The nanobody in this study covers a largely hydrophobic stretch of strands on its target, a PqqD family protein from an Oscillospiraceae bacterium, along with neighbouring loops and helices. All structures and binding outcomes here come from computer prediction, and none has been measured.

Target sequence: MKLKYNFVMNKVADKTVAVAVGDDLANFGGFIKMNDTGAFIFGLLKKDITKEEIINAVMNEYEGVTKPEAEASVSEFLDQLKQSDVIE

Starting nanobody: QVQLVESGGGLVQAGGSLRLSCAASGSTHSIDLYGWYRQAPGKERELVAAILVRSGSTYYADSVKGRFTISRDNAKNTVYLQMNSLKPEDTAVYYCAAVLEREITGYWGQGTQVTVSS

In silico complex, binder last:
């Protein structure tokens, strides 16, 4: 799975906002707000990646995160992105 | 569930000032973040300034730091962009943006034109 569009990201304190660039903005007119974990996952989706690889990357980046916690957090964020039609 | 209406754009000479307003309506109590974006012809839409509703933390693009100020009037559900020392490079359509606490996708206004002549 991979992001459908190219995004520019800006960090605003503990949040990150992403906006589609170029012609992609005409096709996806919203912007996306995410927390630090979401921004980490969003960055991984710039290239083709599996859900399991994302879960493993989250567990490696964040100390003290259990596999069930990582699975739940990743699944929730990916579902939000799918509902917004921004991933292939 | 949120509508945003920008106002205050116009034509101004370099070195001048403008104040943009963004009136929010609808589910405004749940707004987490307001932003001002701008888009010049042939350029990408860029984040100019943002404010987090709960903390009051702000962000400014490097190109506008010290010249632009974002602020909010809680009672009126209105966010402002005070633009001072304007330059021709600030010429763009300025868009208000907002996102709700429980949503990841935000809302745009229709934009207001700012034109800075030399």
């Amino acid at each position: 799975m991979k992001l459908k569009y190219n995004f520019v990201m800006n960090k605003v304190a503990d949040k990150t906002v992403a906006v589609a660039v170029g012609d992609d903005l005409a096709n996806f007119g919203g912007f996306i707000k995410m927390n630090d974990t979401g921004a980490f996952i969003f960055g991984l989706l710039k290239k083709d990646i599996t859900k399991e690889e994302i879960i493993n990357a989250v567990m490696n980046e964040y100390e003290g995160v259990t596999k069930p916690e990582a699975e739940a957090s990743v699944s929730e964020f990916l579902d939000q992105l799918k509902q917004s039609d921004v991933i292939e | 569930q949120v509508q945003l209406v920008e106002s205050g754009g116009g034509l101004v000479q370099a070195g001048g000032s403008l104040r943009l307003s963004c009136a929010a309506s609808g589910s405004t109590h749940s707004i987490d973040l307001y932003g001002w974006y701008r888009q010049a012809p042939g350029k990408e839409r860029e984040l100019v300034a943002a404010i987090l509703v709960r903390s009051g933390s702000t962000y400014y693009a490097d190109s506008v730091k010290g010249r632009f100020t974002i602020s909010r009037d809680n009672a009126k559900n209105t966010v402002y962009l005070q633009m001072n020392s304007l330059k021709p490079e600030d010429t763009a359509v300025y868009y208000c943006a907002a996102v709700l606490e429980r949503e990841i996708t935000g809302y745009w206004g229709q934009g207001t034109q700012v034109t800075v002549s030399s």

Residues are numbered sequentially along each chain, without an antibody numbering scheme. The binder's CDR3 loop runs beside the target strand from F31 to K33, held by backbone hydrogen bonds, while CDR1 and CDR2 lie around target V12 and K15. Every edit is to the binder. Each mutant is ranked by predicted binding against the parent sequence, meaning the best design up to that point.

How does R102K, in CDR3, compare with the starting nanobody?

Result: The mutant ranks about level, and the parent sequence stays. The arginine only grazes target Q80, and the lysine makes no lasting contact. The swap keeps the positive charge at a position that seems to contribute little.

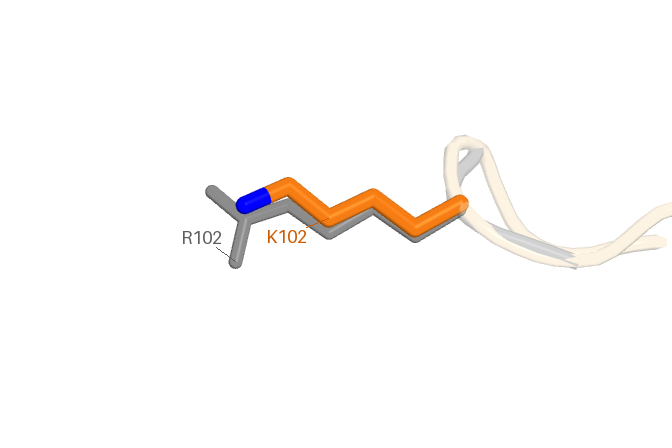
The R102K edit, with no target residue near enough to draw; in close-ups, old side chains are gray, new ones orange and target residues blue. Here and below, any dashes link polar atoms that lie close in one sampled model; only those that persist from model to model count as bonds in the text.

What happens with H29F+D32E, both in CDR1?

Result: This mutant ranks higher and becomes the parent sequence. Neither histidine nor phenylalanine at 29 holds a contact with the target. E32 keeps the aspartate's salt bridges to target K15 and K33, while binder L33 loses touch with target V17. The longer glutamate may reach the lysines more comfortably, but the contacts show no clear gain, and neither edit is tested alone.

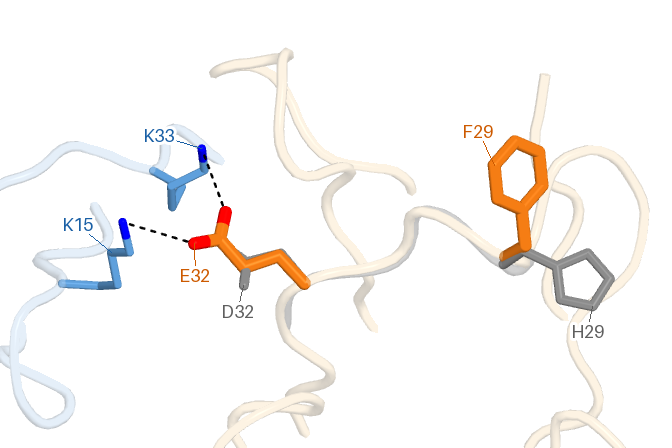
D32E and H29F, shown with target K15 and K33.

How does S57I+Y59R, in CDR2, fare?

Result: It ranks lower and is dropped. I57 rests against target A13, which the serine only brushes. R59 keeps the tyrosine's contact with target V12 and adds a hydrogen bond to the backbone of K11. Added contacts therefore do not guarantee a better rank. An aromatic ring may suit the valine better than a flexible, charged chain does, though either edit could be responsible.

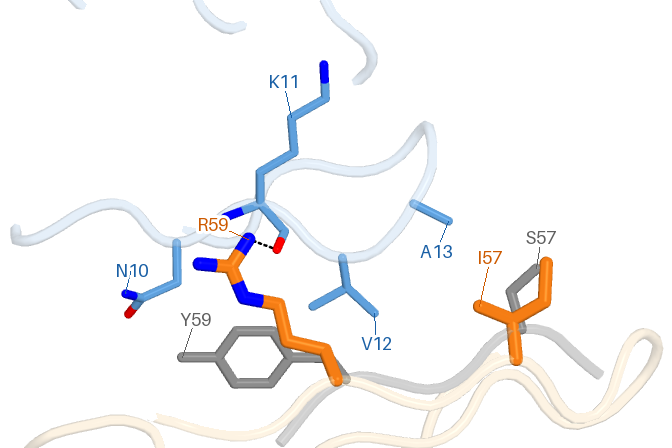
Y59R and S57I beside target N10, K11, V12 and A13.

Where does L33N+Y59A, spanning CDR1 and CDR2, rank?

Result: Far lower, so the parent sequence is kept. Binder L33 normally lies against target V12 and F31, and Y59 also covers V12. The mutant cannot be placed reliably on the target. Making one side chain polar and cutting back the other plausibly strips the hydrophobic cover from V12.

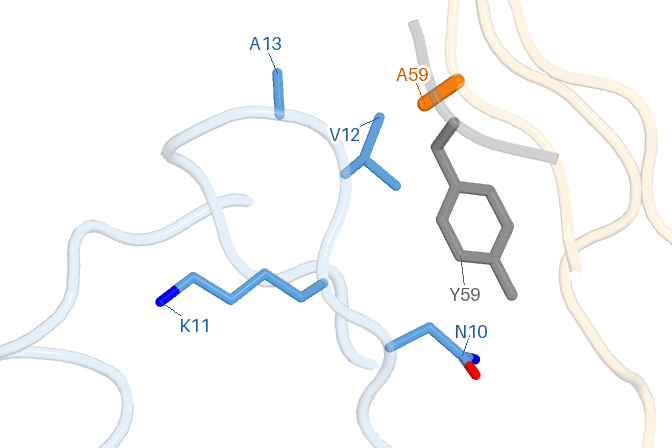
Y59A, with target residues N10 through A13.

What does S57D do in CDR2?

Result: The rank is essentially unchanged, and the edit is not kept. Aspartate sits more fully against target A13 than serine does, but alanine offers no partner for its charge. This loop contact appears to matter little.

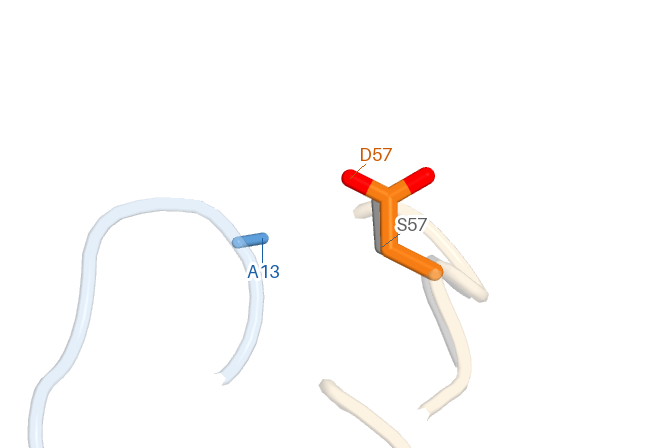
S57D next to target A13.

How does CDR3 respond to V99I+E103Y+G106V?

Result: The mutant ranks far lower and is discarded. In the parent sequence, V99 nestles against target F31 and K33, E103 makes a backbone hydrogen bond to K33, and G106 pairs backbone to backbone with F31. With all three enlarged, no dependable binding arrangement emerges. The extra bulk may crowd the strand pairing, but no single edit can be blamed.

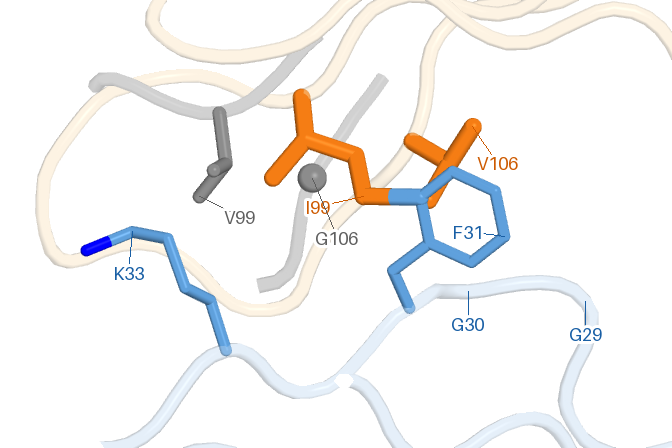
V99I and G106V near target G29, G30, F31 and K33.

What is the effect of L52F in CDR2?

Result: This edit alone ranks far lower and is rejected. The leucine makes only glancing contact with the target from V12 to K15, yet with phenylalanine the model finds no convincing complex. The rigid ring probably lacks room beside this turn, so a light contact need not mean spare space.

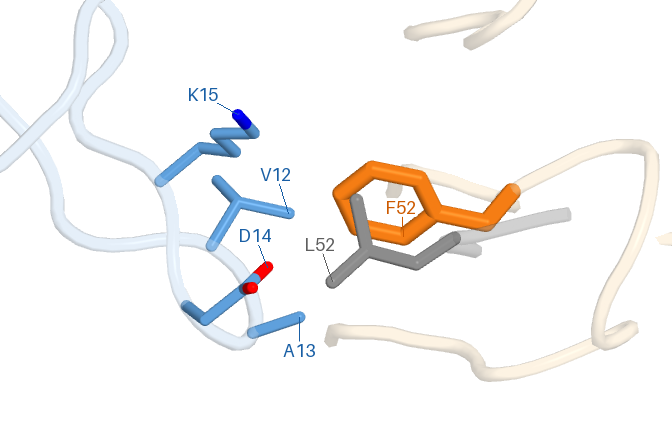
L52F alongside target V12, A13, D14 and K15.

How does L33G+S57T, in CDR1 and CDR2, compare?

Result: It falls far below the parent sequence, which stays. Glycine removes the side chain that meets target V12 and F31, and the mutant's position on the target becomes uncertain. Since S57 merely skims target A13 and accepts aspartate, losing the leucine is the likelier cause, although that edit is not isolated.

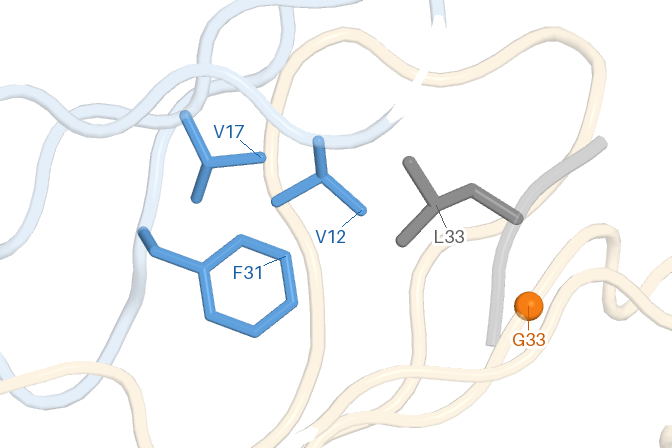
L33G with target V12, V17 and F31.

What follows from I104L in CDR3?

Result: The mutant ranks lower and is not carried forward. The isoleucine fits between strand residue I32 and helix residues Q80 and L81 of the target. Leucine keeps I32, Q80 and the backbone pairing with K33, but loses L81. The two side chains are equal in size, so the different branching probably fills this hydrophobic site less well.

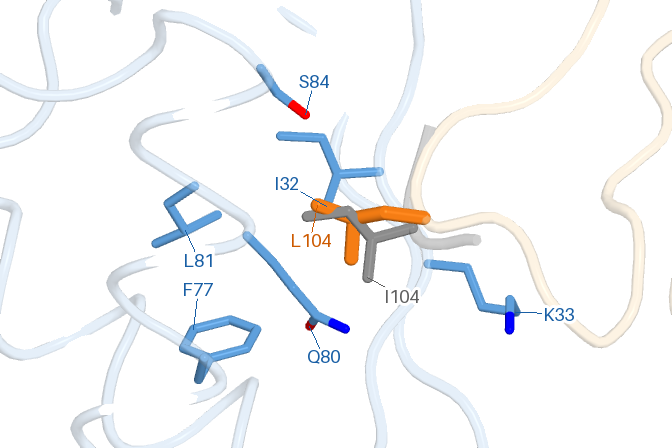
I104L among target I32, K33, F77, Q80, L81 and S84.

Where does E101Q+I104Y+T105I, all in CDR3, land?

Result: It ties, roughly, and the parent sequence remains. Q101 keeps the backbone hydrogen bond to target K33, which needs no side-chain charge. Y104 stays paired with K33 and in contact with Q80, but trades I32 and L81 for F77. I105 settles against target I32 and S84, whereas the threonine only brushes F31 and S84. Gains and losses may cancel.

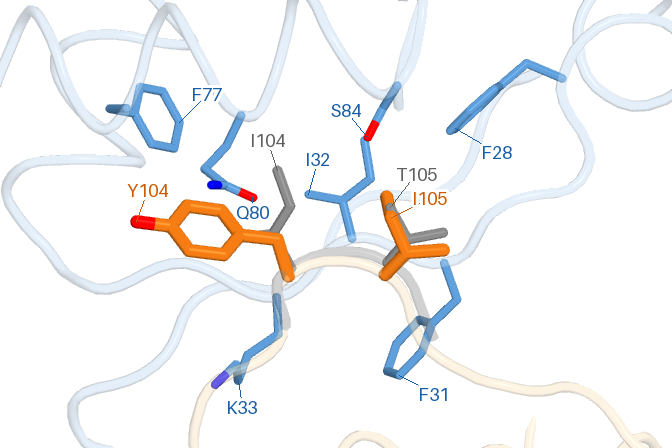
I104Y and T105I with target F28, F31, I32, K33, F77, Q80 and S84.

How does L100G, in CDR3, change the ranking?

Result: The mutant ranks far higher and takes over as the parent sequence. In the outgoing parent, L100 scarcely meets target K33, whereas G100 makes a backbone hydrogen bond to it. Framework residue W108 also gains contact with target G29. Glycine allows backbone angles that other residues resist, which may let the loop settle against the target strand.

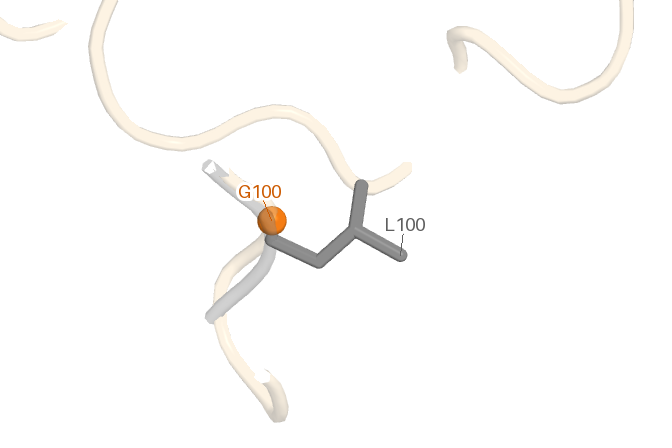
L100G, with no target residue close enough to be drawn.

What comes of G100A+I104Y in CDR3?

Result: The rank is far lower, and both edits are dropped. A100 retains the backbone bond to target K33, and Y104 again exchanges I32 and L81 for F77. Binder T105 loses its hydrogen bond to target S84, and W108 its contact with G29. Because Y104 is tolerated in the earlier combination, suspicion leans toward the alanine, whose methyl group could strain the loop. The backgrounds differ, however, so this is not settled.

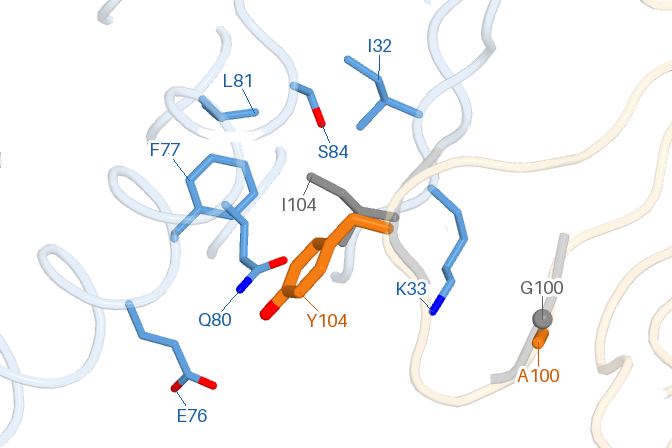
I104Y and G100A with target I32, K33, E76, F77, Q80, L81 and S84.

How does L33P+L52I+G106K, with an edit in each CDR, fare?

Result: It ranks far lower, leaving the parent sequence in place. Binder L33 and L52 both touch target V12 in the parent, and G106 pairs with F31. The mutant has no trustworthy modelled complex. Proline restricts the backbone, isoleucine branches close to it, and lysine adds bulk at the strand pairing, so any of them could spoil the fit.

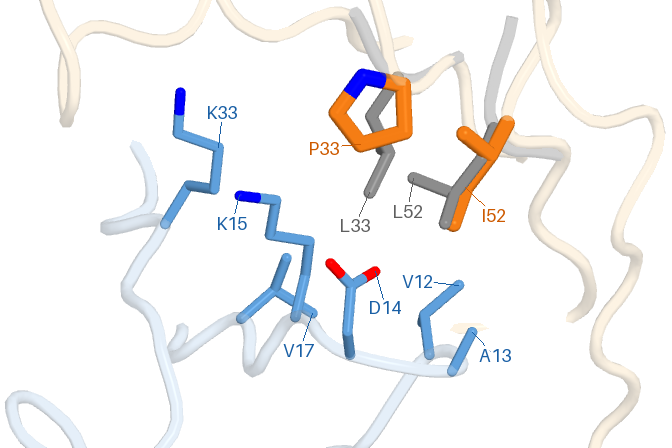
L52I and L33P, overlaid on the parent's pose, with target V12 through K15, V17 and K33.

What about A50S+A98V+G100D, in CDR2 and CDR3?

Result: This mutant ranks far lower and is set aside, with no reliable placement on the target. Serine puts a hydroxyl where A50 meets hydrophobic target V12, valine enlarges a residue that lightly touches F31, and aspartate replaces the glycine bonded to K33. The outcome fits a preference for glycine at 100 without proving it.

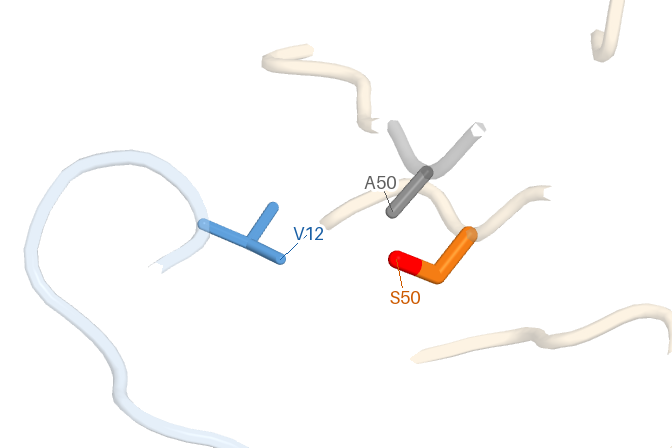
A50S beside target V12.

How does V99P+E103D+T105L, in CDR3, rank?

Result: Far lower, and the parent sequence stands. There, V99 contacts target F31 and K33, E103 bonds to K33 through backbone, and T105 touches F28 and hydrogen-bonds to S84. The mutant's binding mode is unresolved. Proline could distort the loop where it meets the target strand, but the edits cannot be separated.

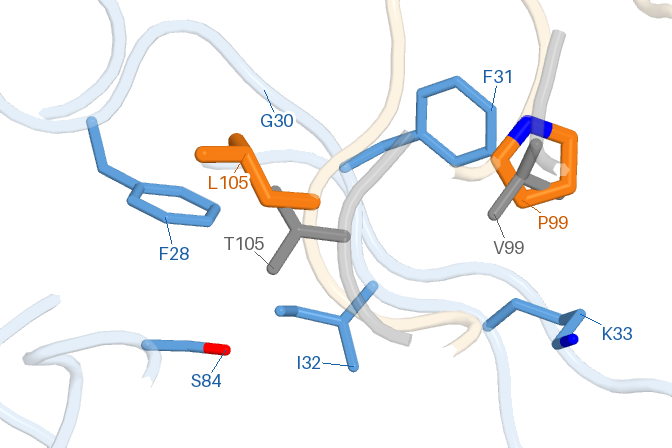
T105L and V99P, overlaid on the parent's pose, with target F28, G30 through K33, and S84.

What happens with L33Y+T105L+Y107K, in CDR1 and CDR3?

Result: The mutant ranks higher and is adopted as the parent sequence. Where L33 touches only target V12 in the preceding design, Y33 spans V12, V17 and F31. L105 lies against F28 and S84, giving up the threonine's hydrogen bond, and K107 grazes F31 as the tyrosine does. Binder W108 shifts its hydrogen bond from target G29 to G30 and loses contact with G29, while Y59 loses its bond to N10. Broader hydrophobic coverage plausibly outweighs these losses, though no edit earns sole credit. T105L is evidently tolerable here, which points toward its partners in the previous mutant.

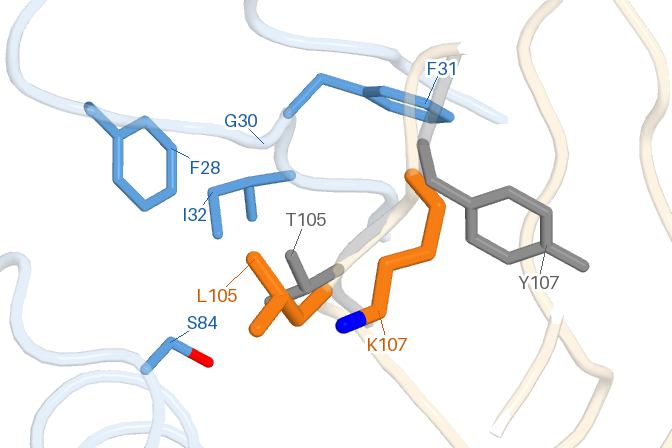
T105L and Y107K with target F28, G30, F31, I32 and S84.

How does I104L+G106F, in CDR3, compare?

Result: It ranks far lower and is not kept. In the parent sequence, I104 contacts target I32, Q80 and L81 and pairs with K33, while G106 pairs with F31. The mutant yields no credible complex. I104L alone causes a smaller drop in an earlier background, suggesting that a ring at 106 adds to the damage by crowding the paired strands.

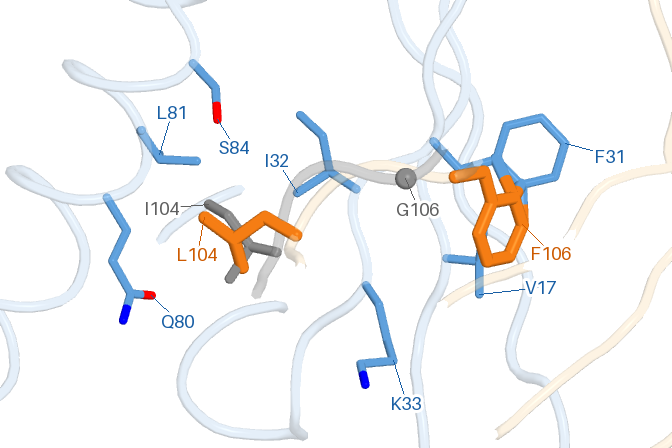
I104L and G106F with target V17, F31, I32, K33, Q80, L81 and S84.

The best design overall carries H29F+D32E+L33Y+L100G+T105L+Y107K. It ranks far higher than the starting nanobody, and its interface is predicted with confidence.

Final sequence: QVQLVESGGGLVQAGGSLRLSCAASGSTFSIEYYGWYRQAPGKERELVAAILVRSGSTYYADSVKGRFTISRDNAKNTVYLQMNSLKPEDTAVYYCAAVGEREILGKWGQGTQVTVSS

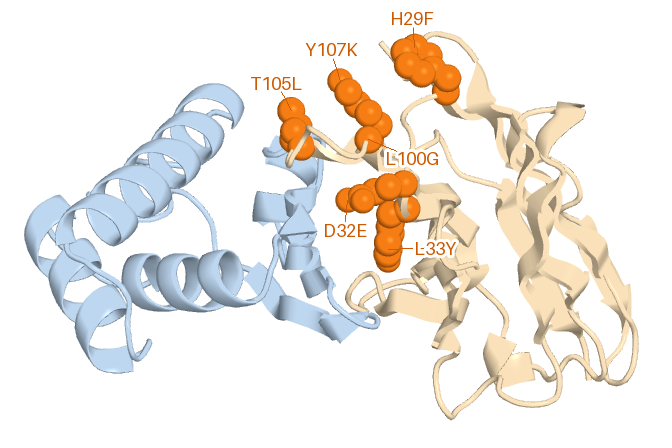
The whole final complex, with the target pale blue, the binder pale orange and side chains that differ from the start as orange spheres.

For this target, the predictions favor a CDR3 that follows the strand from F31 to K33, with backbone hydrogen bonds from binder positions 100, 101, 103, 104 and 106. Glycine at 100 gives the clearest gain. Glycine at 106 also looks worth keeping, since every mutant replacing it ranks far lower, although each carries other edits.

The favored side chains are mostly hydrophobic: isoleucine at 104 for target I32 and L81, valine at 99 for F31, leucine at 105 for F28, and tyrosine at 33 across V12, V17 and F31. Binder A50, L52 and Y59 cover the region from V12 to K15, and an acidic residue at 32 meets target K15 and K33. Framework residues Y37, E44, R45, L47 and W108 complete the interface but are never varied.

The predictions argue against phenylalanine at 52 and leucine at 104. With less certainty, they also disfavor glycine, asparagine or proline at 33, proline at 99, and replacing the tyrosine at 59. The single edits at 57 and 102 make little predicted difference.